User: My target is a helix-turn-helix domain-containing protein from Streptomyces: MPARLLSIPAVAAALDVDRRTVYRFIAAGDLPVVDLRTGTERSRVRVPAAGLEEFIAKRLVGSPRPRR

The starting design is an antibody Fv: VH: QVQLLESGGKLVKPGGSLRLSCAASGFDFDVFPMIWIRQAPGKGLEWISYISLSGRRIIYADSLMGRFTISRDNAKNSLYLQMNSLRTEDTAVYYCARIGPVMAGGELVGIRFKHWGQGTLVTVSS VL: DIVMTQSPLSLPVTPGEPASISCRSSQSLLNRNGHNNLEWYLQKPGQSPQLLIYLASKRESGVPDRFSGSGSGTDFTLKISRVEAEDAGVYYCMQTLQQPLTFGGGTKVEIK

Modelled complex:
Amino acid sequence: MPARLLSIPAVAAALDVDRRTVYRFIAAGDLPVVDLRTGTERSRVRVPAAGLEEFIAKRLVGSPRPRR
Amino acid sequence: QVQLLESGGKLVKPGGSLRLSCAASGFDFDVFPMIWIRQAPGKGLEWISYISLSGRRIIYADSLMGRFTISRDNAKNSLYLQMNSLRTEDTAVYYCARIGPVMAGGELVGIRFKHWGQGTLVTVSS
Amino acid sequence: DIVMTQSPLSLPVTPGEPASISCRSSQSLLNRNGHNNLEWYLQKPGQSPQLLIYLASKRESGVPDRFSGSGSGTDFTLKISRVEAEDAGVYYCMQTLQQPLTFGGGTKVEIK
């Protein structure tokens, strides 16, 4: 199954933050990225959807009770 | 405009089954965790289930006793609640809600529920 | 489970006067980041709940500034500085610190 790749604006909308904050998460290693650069003049950075899900899960408040 | 619309609520006899749907529009559904919350007539609100954005993480309230199944179809922008072995105490308005992140100091510190559907009424009666 | 207790159960208010609603939790709602995971919702008659306050004291966008939240730990208050007719409905507090997510029993605000 192909992995869903999200644009930076899409991630920013999902987290309700500006794009600068998403870039800070990427720089800190908190969000994974895939660079789609094909030798063109600009980088096309994407975030795997599974990476966003993991980011949210690791930081989610209201998580389930600890399992026994 | 973010919109959530529940459907499928109707009168069902005890022991019966029913599937509720929640149609999402105006936002990218597949990057938001979702929940179901219910409200019995004249009563307060009760959280019943959670599903992560991919559907990989699912949590149910203990009171459901394994009778309900939450699912989502991200290609159809839809959230579902399959309800089996229905009891009269399951009579309620069922709401879907989108989990919104809460950021403070550059960190994700909580969640909130800004966007709710209008609700769909399930009545379980002989 | 974290039990959320609201008082009063019913609150008749004259338009233009203040209102105050209490919510207490059976456990501290202070998370590891130093924030209280406590929210306030208003359910107007015939409507779904609408978010007013999150993190105990932060107003959601579009919510009038007559609504304010305060408190920390286990004791929280929602205040309406000057009640208007459209403020009638049932107010719920909710904790989002841990599952199961739980609500207070509600406070019915009635305009006299």
């Amino acid at each position: 199954m192909p992995a869903r790749l999200l644009s930076i604006p899409a991630v920013a909308a999902a987290l309700d933050v500006d794009r600068r904050t998403v870039y800070r998460f990427i720089a800190a290693g908190d969000l994974p990225v895939v660079d789609l650069r094909t030798g063109t003049e600009r980088s096309r950075v994407r975030v795997p959807a599974a990476g966003l899900e993991e980011f949210i899960a690791k930081r989610l408040v209201g998580s389930p009770r600890p399992r026994r | 405009q973010v919109q959530l619309l529940e459907s499928g609520g109707k009168l069902v006899k005890p022991g019966g089954s029913l599937r509720l749907s929640c149609a999402a529009s105006g936002f990218d559904f597949d990057v938001f965790p979702m929940i179901w919350i219910r409200q019995a007539p004249g009563k307060g609100l009760e959280w019943i289930s959670y599903i992560s954005l991919s559907g990989r993480r699912i949590i149910y309230a203990d009171s459901l006793m394994g009778r309900f199944t939450i699912s989502r179809d991200n290609a159809k922008n839809s959230l579902y609640l399959q309800m089996n072995s229905l009891r009269t105490e399951d009579t309620a308005v069922y709401y879907c809600a989108r989990i919104g992140p809460v950021m403070a100091g550059g960190e994700l510190v909580g969640i909130r529920f800004k966007h709710w559907g209008q609700g769909t009424l399930v009545t379980v009666s002989s | 489970d974290i039990v959320m207790t609201q008082s009063p159960l019913s609150l008749p208010v004259t338009p233009g006067e203040p209102a105050s609603i209490s919510c207490r939790s059976s456990q501290s709602l202070l998370n590891r980041n130093g924030h209280n995971n406590l929210e306030w919702y208003l359910q107007k008659p015939g409507q779904s709940p609408q978010l007013l306050i999150y993190l105990a004291s932060k107003r959601e966008s579009g919510v009038p500034d007559r609504f304010s939240g305060s408190g920390s730990g286990t004791d929280f208050t929602l205040k309406i500085s000057r009640v208007e007719a459209e403020d009638a409905g049932v107010y719920y507090c909710m904790q989002t610190l841990q599952q199961p997510l739980t609500f207070g029993g509600g406070t019915k605000v009635e305009i006299k």

Numbering runs sequentially along each chain. How does the design sit?

Advisor: The prediction cannot place it on the target with confidence. All structures and binding effects here are computed rather than measured, and may be mistaken.

User: Make each mutant from the best design so far, the incumbent, and compare the two. Give me a call on heavy Pro101→Ile: keep, cut, or indifferent?

Advisor: Keep; predicted binding improves. With proline at this CDR-H3 position there is no reliable pose, whereas isoleucine rests against target Leu15 in a helix. A hydrophobic contact, a less constrained backbone, or both may help the loop settle.

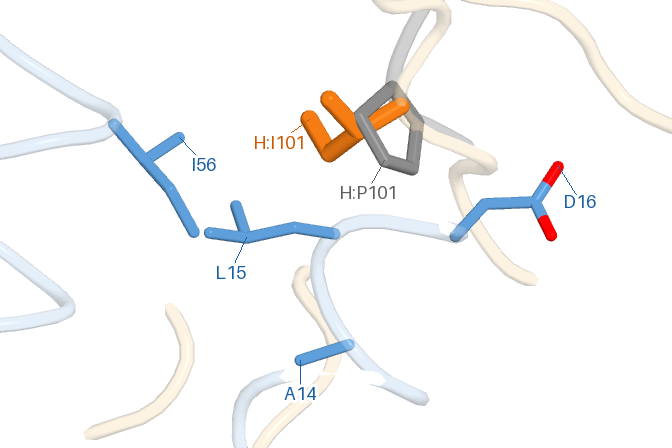
Heavy Pro101→Ile, with the old side chain gray, the new one orange, and target Ala14, Leu15, Asp16 and Ile56 blue. Dashes in these pictures mark polar contacts in a single prediction; the text goes by what most predictions agree on, which may be fewer bonds.

User: For heavy Phe32→Asn with Leu53→Asn, which way does binding move?

Advisor: Downward in the prediction, so the incumbent stays. Heavy Phe32 in CDR-H1 lies against target Ala14, and heavy Leu53 in CDR-H2 against target Glu53. With two polar asparagines the pose becomes uncertain. Lost nonpolar packing is a plausible cause, but neither change can be blamed alone.

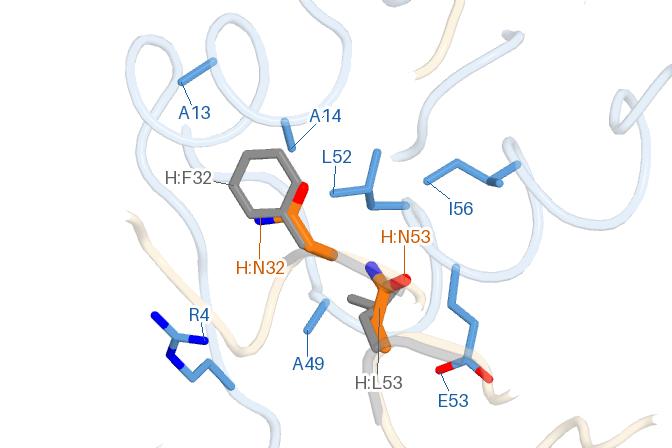
Heavy Phe32→Asn and Leu53→Asn, with target residues including Ala14, Leu52 and Glu53.

User: Is binding preserved in the heavy Gly106→Leu mutant?

Advisor: Preserved and improved, as modelled, so it becomes the incumbent. This CDR-H3 glycine only grazes target Phe25, while leucine meets both Arg24 and Phe25. It probably gains by covering the aromatic ring and the nonpolar stem of the arginine.

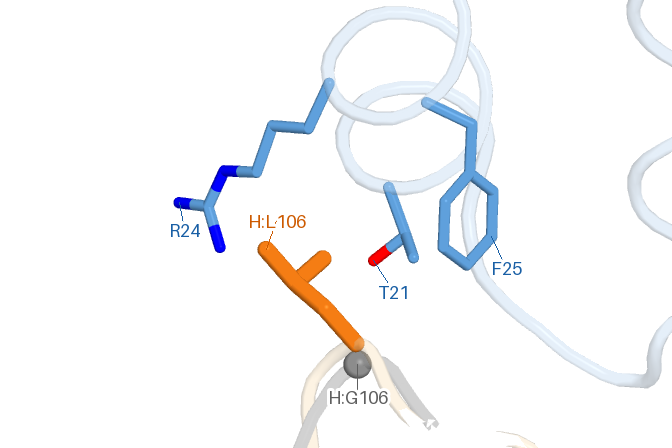
Heavy Gly106→Leu beside target Thr21, Arg24 and Phe25.

User: Tell me what light Leu97→Asn does to affinity.

Advisor: It lowers predicted affinity, so leucine stays. That CDR-L3 leucine has no lasting target contact, while asparagine brushes target Val61 and Gly62. The pose moves and light Gln99 picks up target Pro64. These added contacts do not explain the loss.

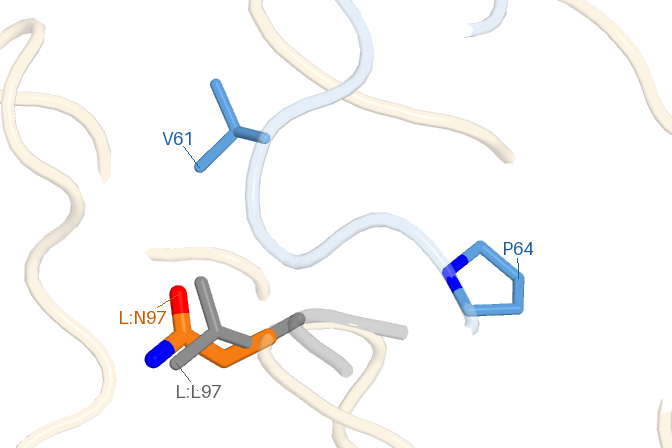
Light Leu97→Asn near target Val61 and Pro64.

User: Would heavy Arg57→Leu be preferred over the incumbent?

Advisor: No, the incumbent is expected to bind better. Heavy Arg57 in CDR-H2 forms a salt bridge with target Glu54 and leans on target Ala57. Leucine merely skims target Glu53, suggesting that this acidic stretch rewards arginine's charge and reach.

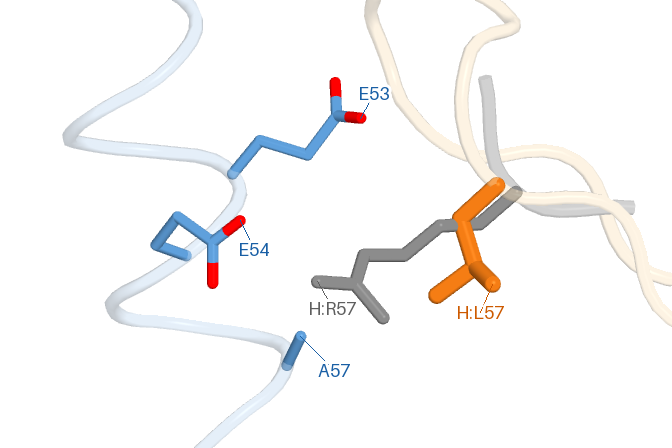
Heavy Arg57→Leu with target Glu53, Glu54 and Ala57.

User: What is your call on heavy Phe32→Ile?

Advisor: Cut; predicted binding worsens sharply. Phenylalanine covers target Ala14, but with isoleucine the antibody has no dependable placement. Hydrophobicity alone seems insufficient, and the ring's size or flat shape may matter.

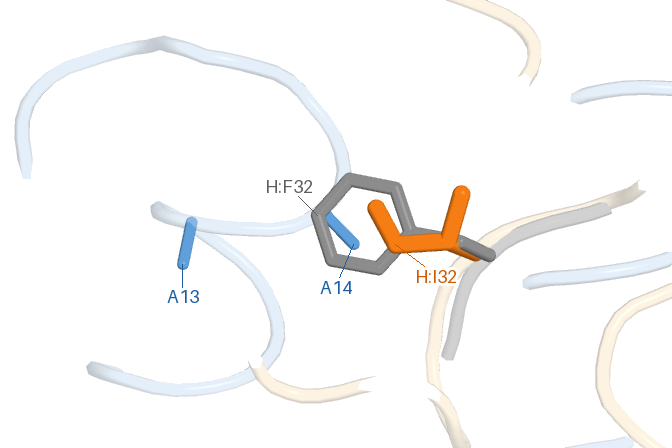
Heavy Phe32→Ile beside target Ala13 and Ala14.

User: Which direction does binding take with heavy Val31→Ile?

Advisor: Downward, as computed, so valine stays. This CDR-H1 valine contacts target Leu6 and Ala14. Isoleucine adds target Ala10, but the pose shifts and heavy Ile111 loses target Leu60. Extra bulk here may cost packing elsewhere.

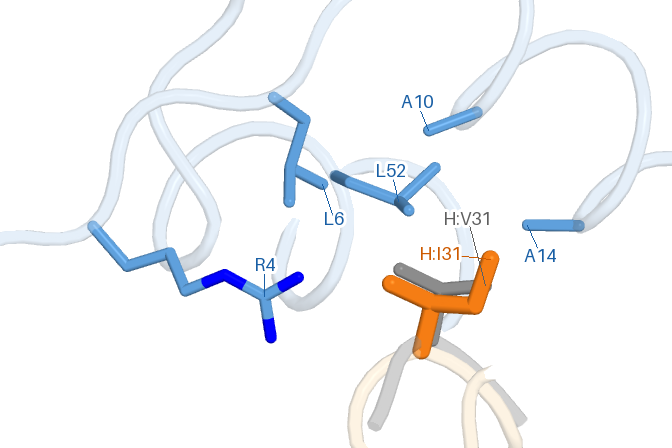
Heavy Val31→Ile among target Arg4, Leu6, Ala10, Ala14 and Leu52.

User: Does binding hold up with heavy Ile111→Phe?

Advisor: No, it is predicted to weaken, and the change is dropped. Either side chain at this CDR-H3 position meets target Leu60. In the mutant, light Asn31 also reaches target Val61 and light Gln99 reaches target Pro64, so the contacts leave the decline unexplained.

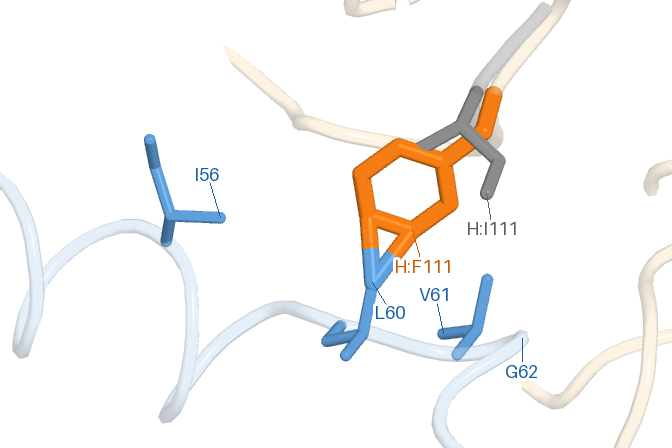
Heavy Ile111→Phe with target Ile56, Leu60, Val61 and Gly62.

User: What does heavy Ser54→Leu do to affinity?

Advisor: It raises predicted affinity greatly, making a new incumbent. This CDR-H2 serine makes side-chain and backbone hydrogen bonds to target Glu53. Leucine keeps the backbone bond and lies across target Ala49, Ala50 and Glu53. As the pose adjusts, heavy Gly55 gains a backbone hydrogen bond to that glutamate, and heavy Arg56 settles against it. The small alanines probably leave a nonpolar patch on the helix that leucine can cover.

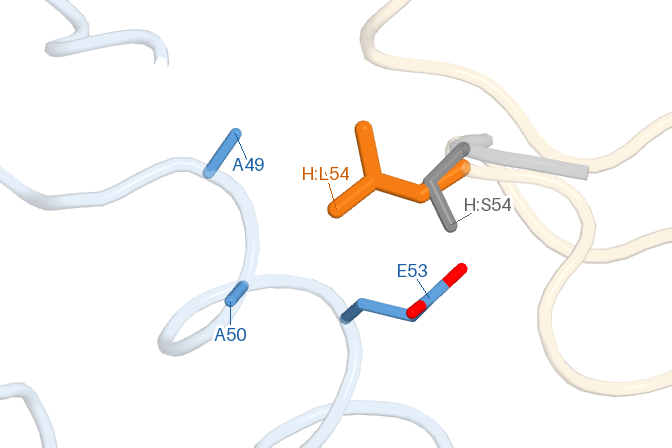
Heavy Ser54→Leu beside target Ala49, Ala50 and Glu53.

User: Would you choose heavy Val31→Asp over the incumbent?

Advisor: No, the incumbent binds far better in the prediction. Aspartate retains target Leu6 and forms a salt bridge with target Arg4, which heavy Asp30 now also leans against. However, valine's contact with target Ala14 disappears. The ion pair probably cannot repay the cost of putting charge on a nonpolar patch.

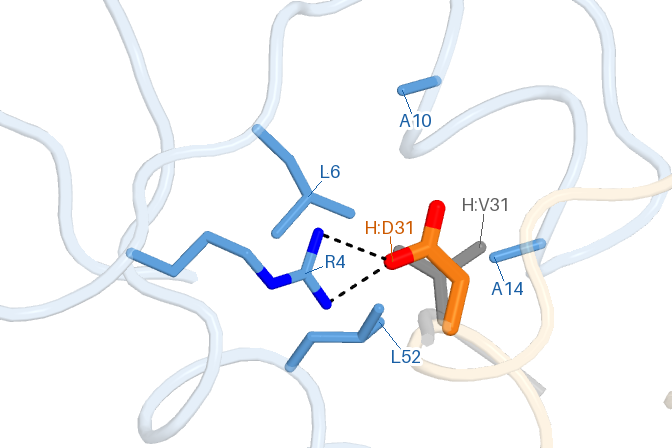
Heavy Val31→Asp among target Arg4, Leu6, Ala10, Ala14 and Leu52.

User: Keep, cut, or indifferent on heavy Asp30→Glu with Leu53→Ile?

Advisor: Keep both; modelled binding improves. Glutamate preserves the salt bridge to target Arg4, and isoleucine, like leucine, contacts target Leu52 and Glu53. The pose shifts: heavy Val31 gains target Leu52, while heavy Arg56 gains a backbone hydrogen bond to target Glu53 and leaves target Ala50. Better overall seating may be responsible, but the credit cannot be divided between the changes.

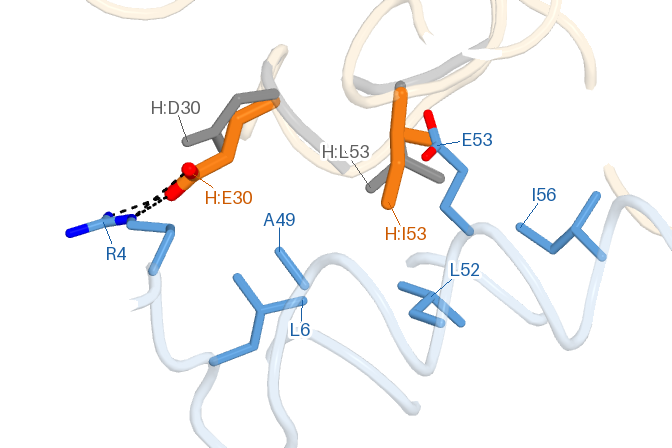
Heavy Asp30→Glu and Leu53→Ile, with target residues including Arg4, Leu52 and Glu53.

User: For heavy Arg56→Ser, does binding go up or down?

Advisor: Neither appreciably, by the prediction, so the incumbent stands. Serine keeps the backbone hydrogen bond to target Glu53 and replaces arginine's packing and salt bridge there with a hydrogen bond. Heavy Arg57 loses its bridge to target Glu54, while light Gln99 gains a backbone-to-backbone hydrogen bond with target Gly62. These exchanges may cancel out.

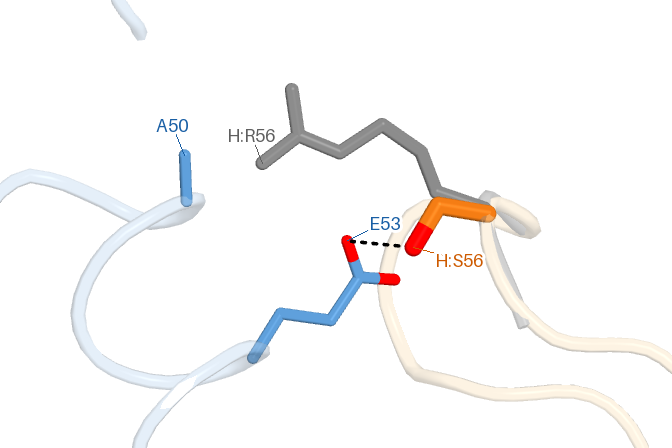
Heavy Arg56→Ser near target Ala50 and Glu53.

User: Is binding preserved with heavy Arg112→Lys?

Advisor: Yes, predicted binding is essentially preserved, though without a gain the change is not adopted. This CDR-H3 arginine pairs with target Asp16, whereas lysine finds no stable partner. Light Gln99 gains contact with target Arg65, so the lost salt bridge may be either minor or compensated.

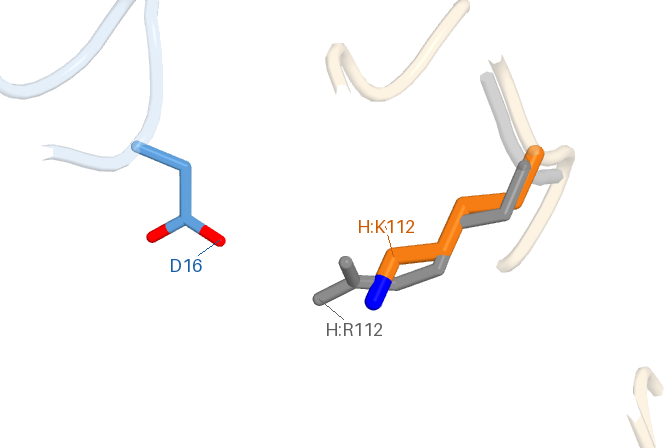
Heavy Arg112→Lys with target Asp16.

User: Tell me how heavy Val102→Ile affects affinity.

Advisor: It leaves computed affinity about the same, and valine stays. Neither residue at this CDR-H3 position engages the target consistently, so the extra carbon presumably has little to act on.

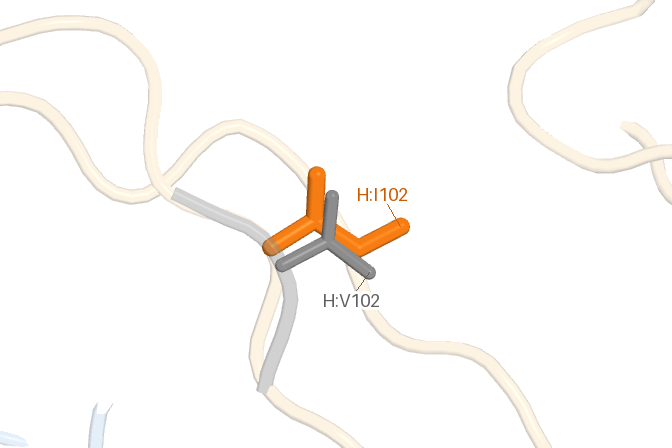
Heavy Val102→Ile, with no target residue near enough to draw.

User: Would heavy Leu54→Ser with Ile101→Ala be preferred?

Advisor: No, the incumbent is predicted to bind far better. Its heavy Leu54 covers target Ala49, Ala50 and Glu53, and its heavy Ile101 meets target Leu15. Shrinking both leaves no trustworthy pose. That agrees with the earlier gains at these positions, though it does not isolate the effect of alanine.

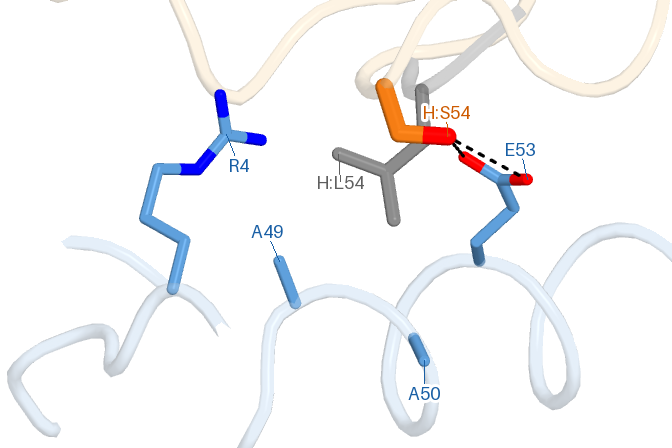
Heavy Leu54→Ser with target Arg4, Ala49, Ala50 and Glu53.

User: Give me a call on heavy Arg56→Ser with Phe113→Ile.

Advisor: Indifferent; expected binding is flat, and neither is carried forward. Serine again trades packing and a salt bridge with target Glu53 for a hydrogen bond, keeping the backbone bond. Heavy position 113 in CDR-H3 has no persistent target contact with either residue. Neither original side chain appears essential.

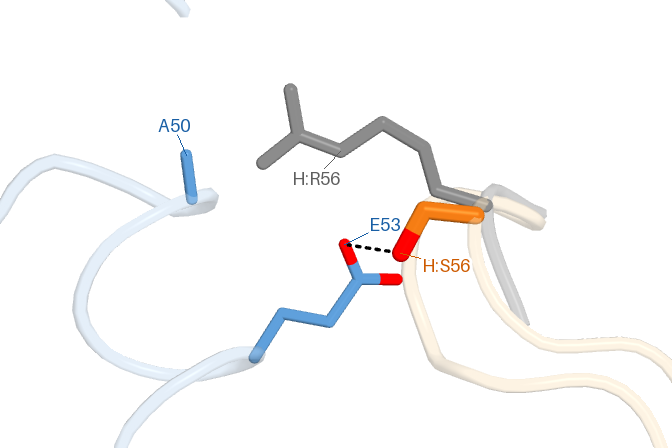
Heavy Arg56→Ser beside target Ala50 and Glu53.

User: Which way does binding go with heavy Ile53→Arg?

Advisor: Steeply downward in the prediction, so isoleucine stays. It nestles against target Leu52 and Glu53, while arginine leaves the pose unresolved. Despite the nearby glutamate, a long charged side chain probably fits this packing site poorly.

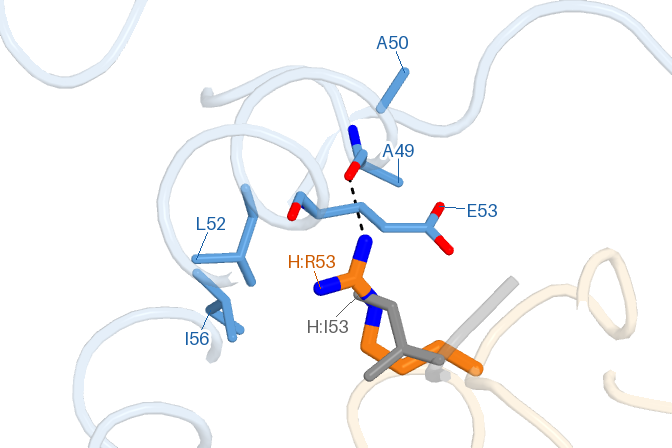
Heavy Ile53→Arg among target Ala49, Ala50, Leu52, Glu53 and Ile56.

User: Which design is best overall?

Advisor: The incumbent carrying heavy Asp30→Glu, Leu53→Ile, Ser54→Leu, Pro101→Ile and Gly106→Leu. It has a confidently modelled interface and is predicted to bind far better than the start.

Its sequence is: VH: QVQLLESGGKLVKPGGSLRLSCAASGFDFEVFPMIWIRQAPGKGLEWISYISILGRRIIYADSLMGRFTISRDNAKNSLYLQMNSLRTEDTAVYYCARIGIVMAGLELVGIRFKHWGQGTLVTVSS VL: DIVMTQSPLSLPVTPGEPASISCRSSQSLLNRNGHNNLEWYLQKPGQSPQLLIYLASKRESGVPDRFSGSGSGTDFTLKISRVEAEDAGVYYCMQTLQQPLTFGGGTKVEIK

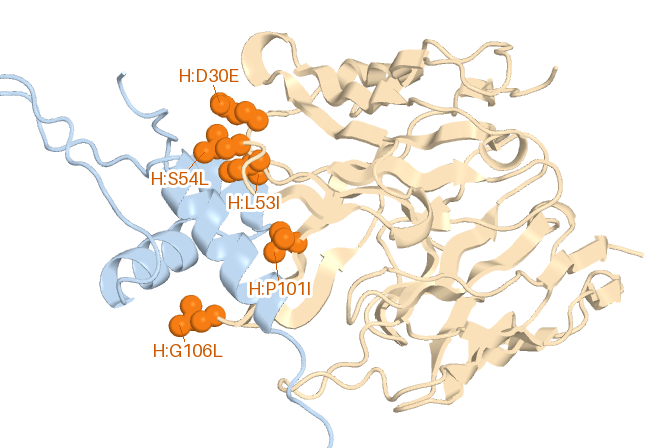
The whole final complex, with the target pale blue, the binder pale orange, and side chains that differ from the start as orange spheres.

User: What does this target want from a binder?

Advisor: The predictions favor hydrophobic side chains from the heavy loops lying against its helices. The clearest cases are heavy Leu54 over target Ala49 and Ala50, heavy Ile101 on target Leu15, and heavy Leu106 on target Arg24 and Phe25. They also favor compact heavy Val31 and aromatic heavy Phe32 by target Ala14, and an aliphatic residue at heavy 53 against target Leu52.

Polar contacts accompany that packing. Target Glu53 takes hydrogen bonds from heavy Ser52 and the backbone of heavy 54 to 56. Heavy Arg57 pairs with target Glu54, and heavy Glu30 with target Arg4. The salt bridges from heavy 56 and 112 appear more dispensable.

The predictions argue against charge or extra bulk at heavy 31, losing the ring at heavy 32, arginine at heavy 53, serine at heavy 54, leucine at heavy 57, phenylalanine at heavy 111 and asparagine at light 97. Several of those mutants gain contacts and still fare worse, so judge a new contact by how the whole interface responds.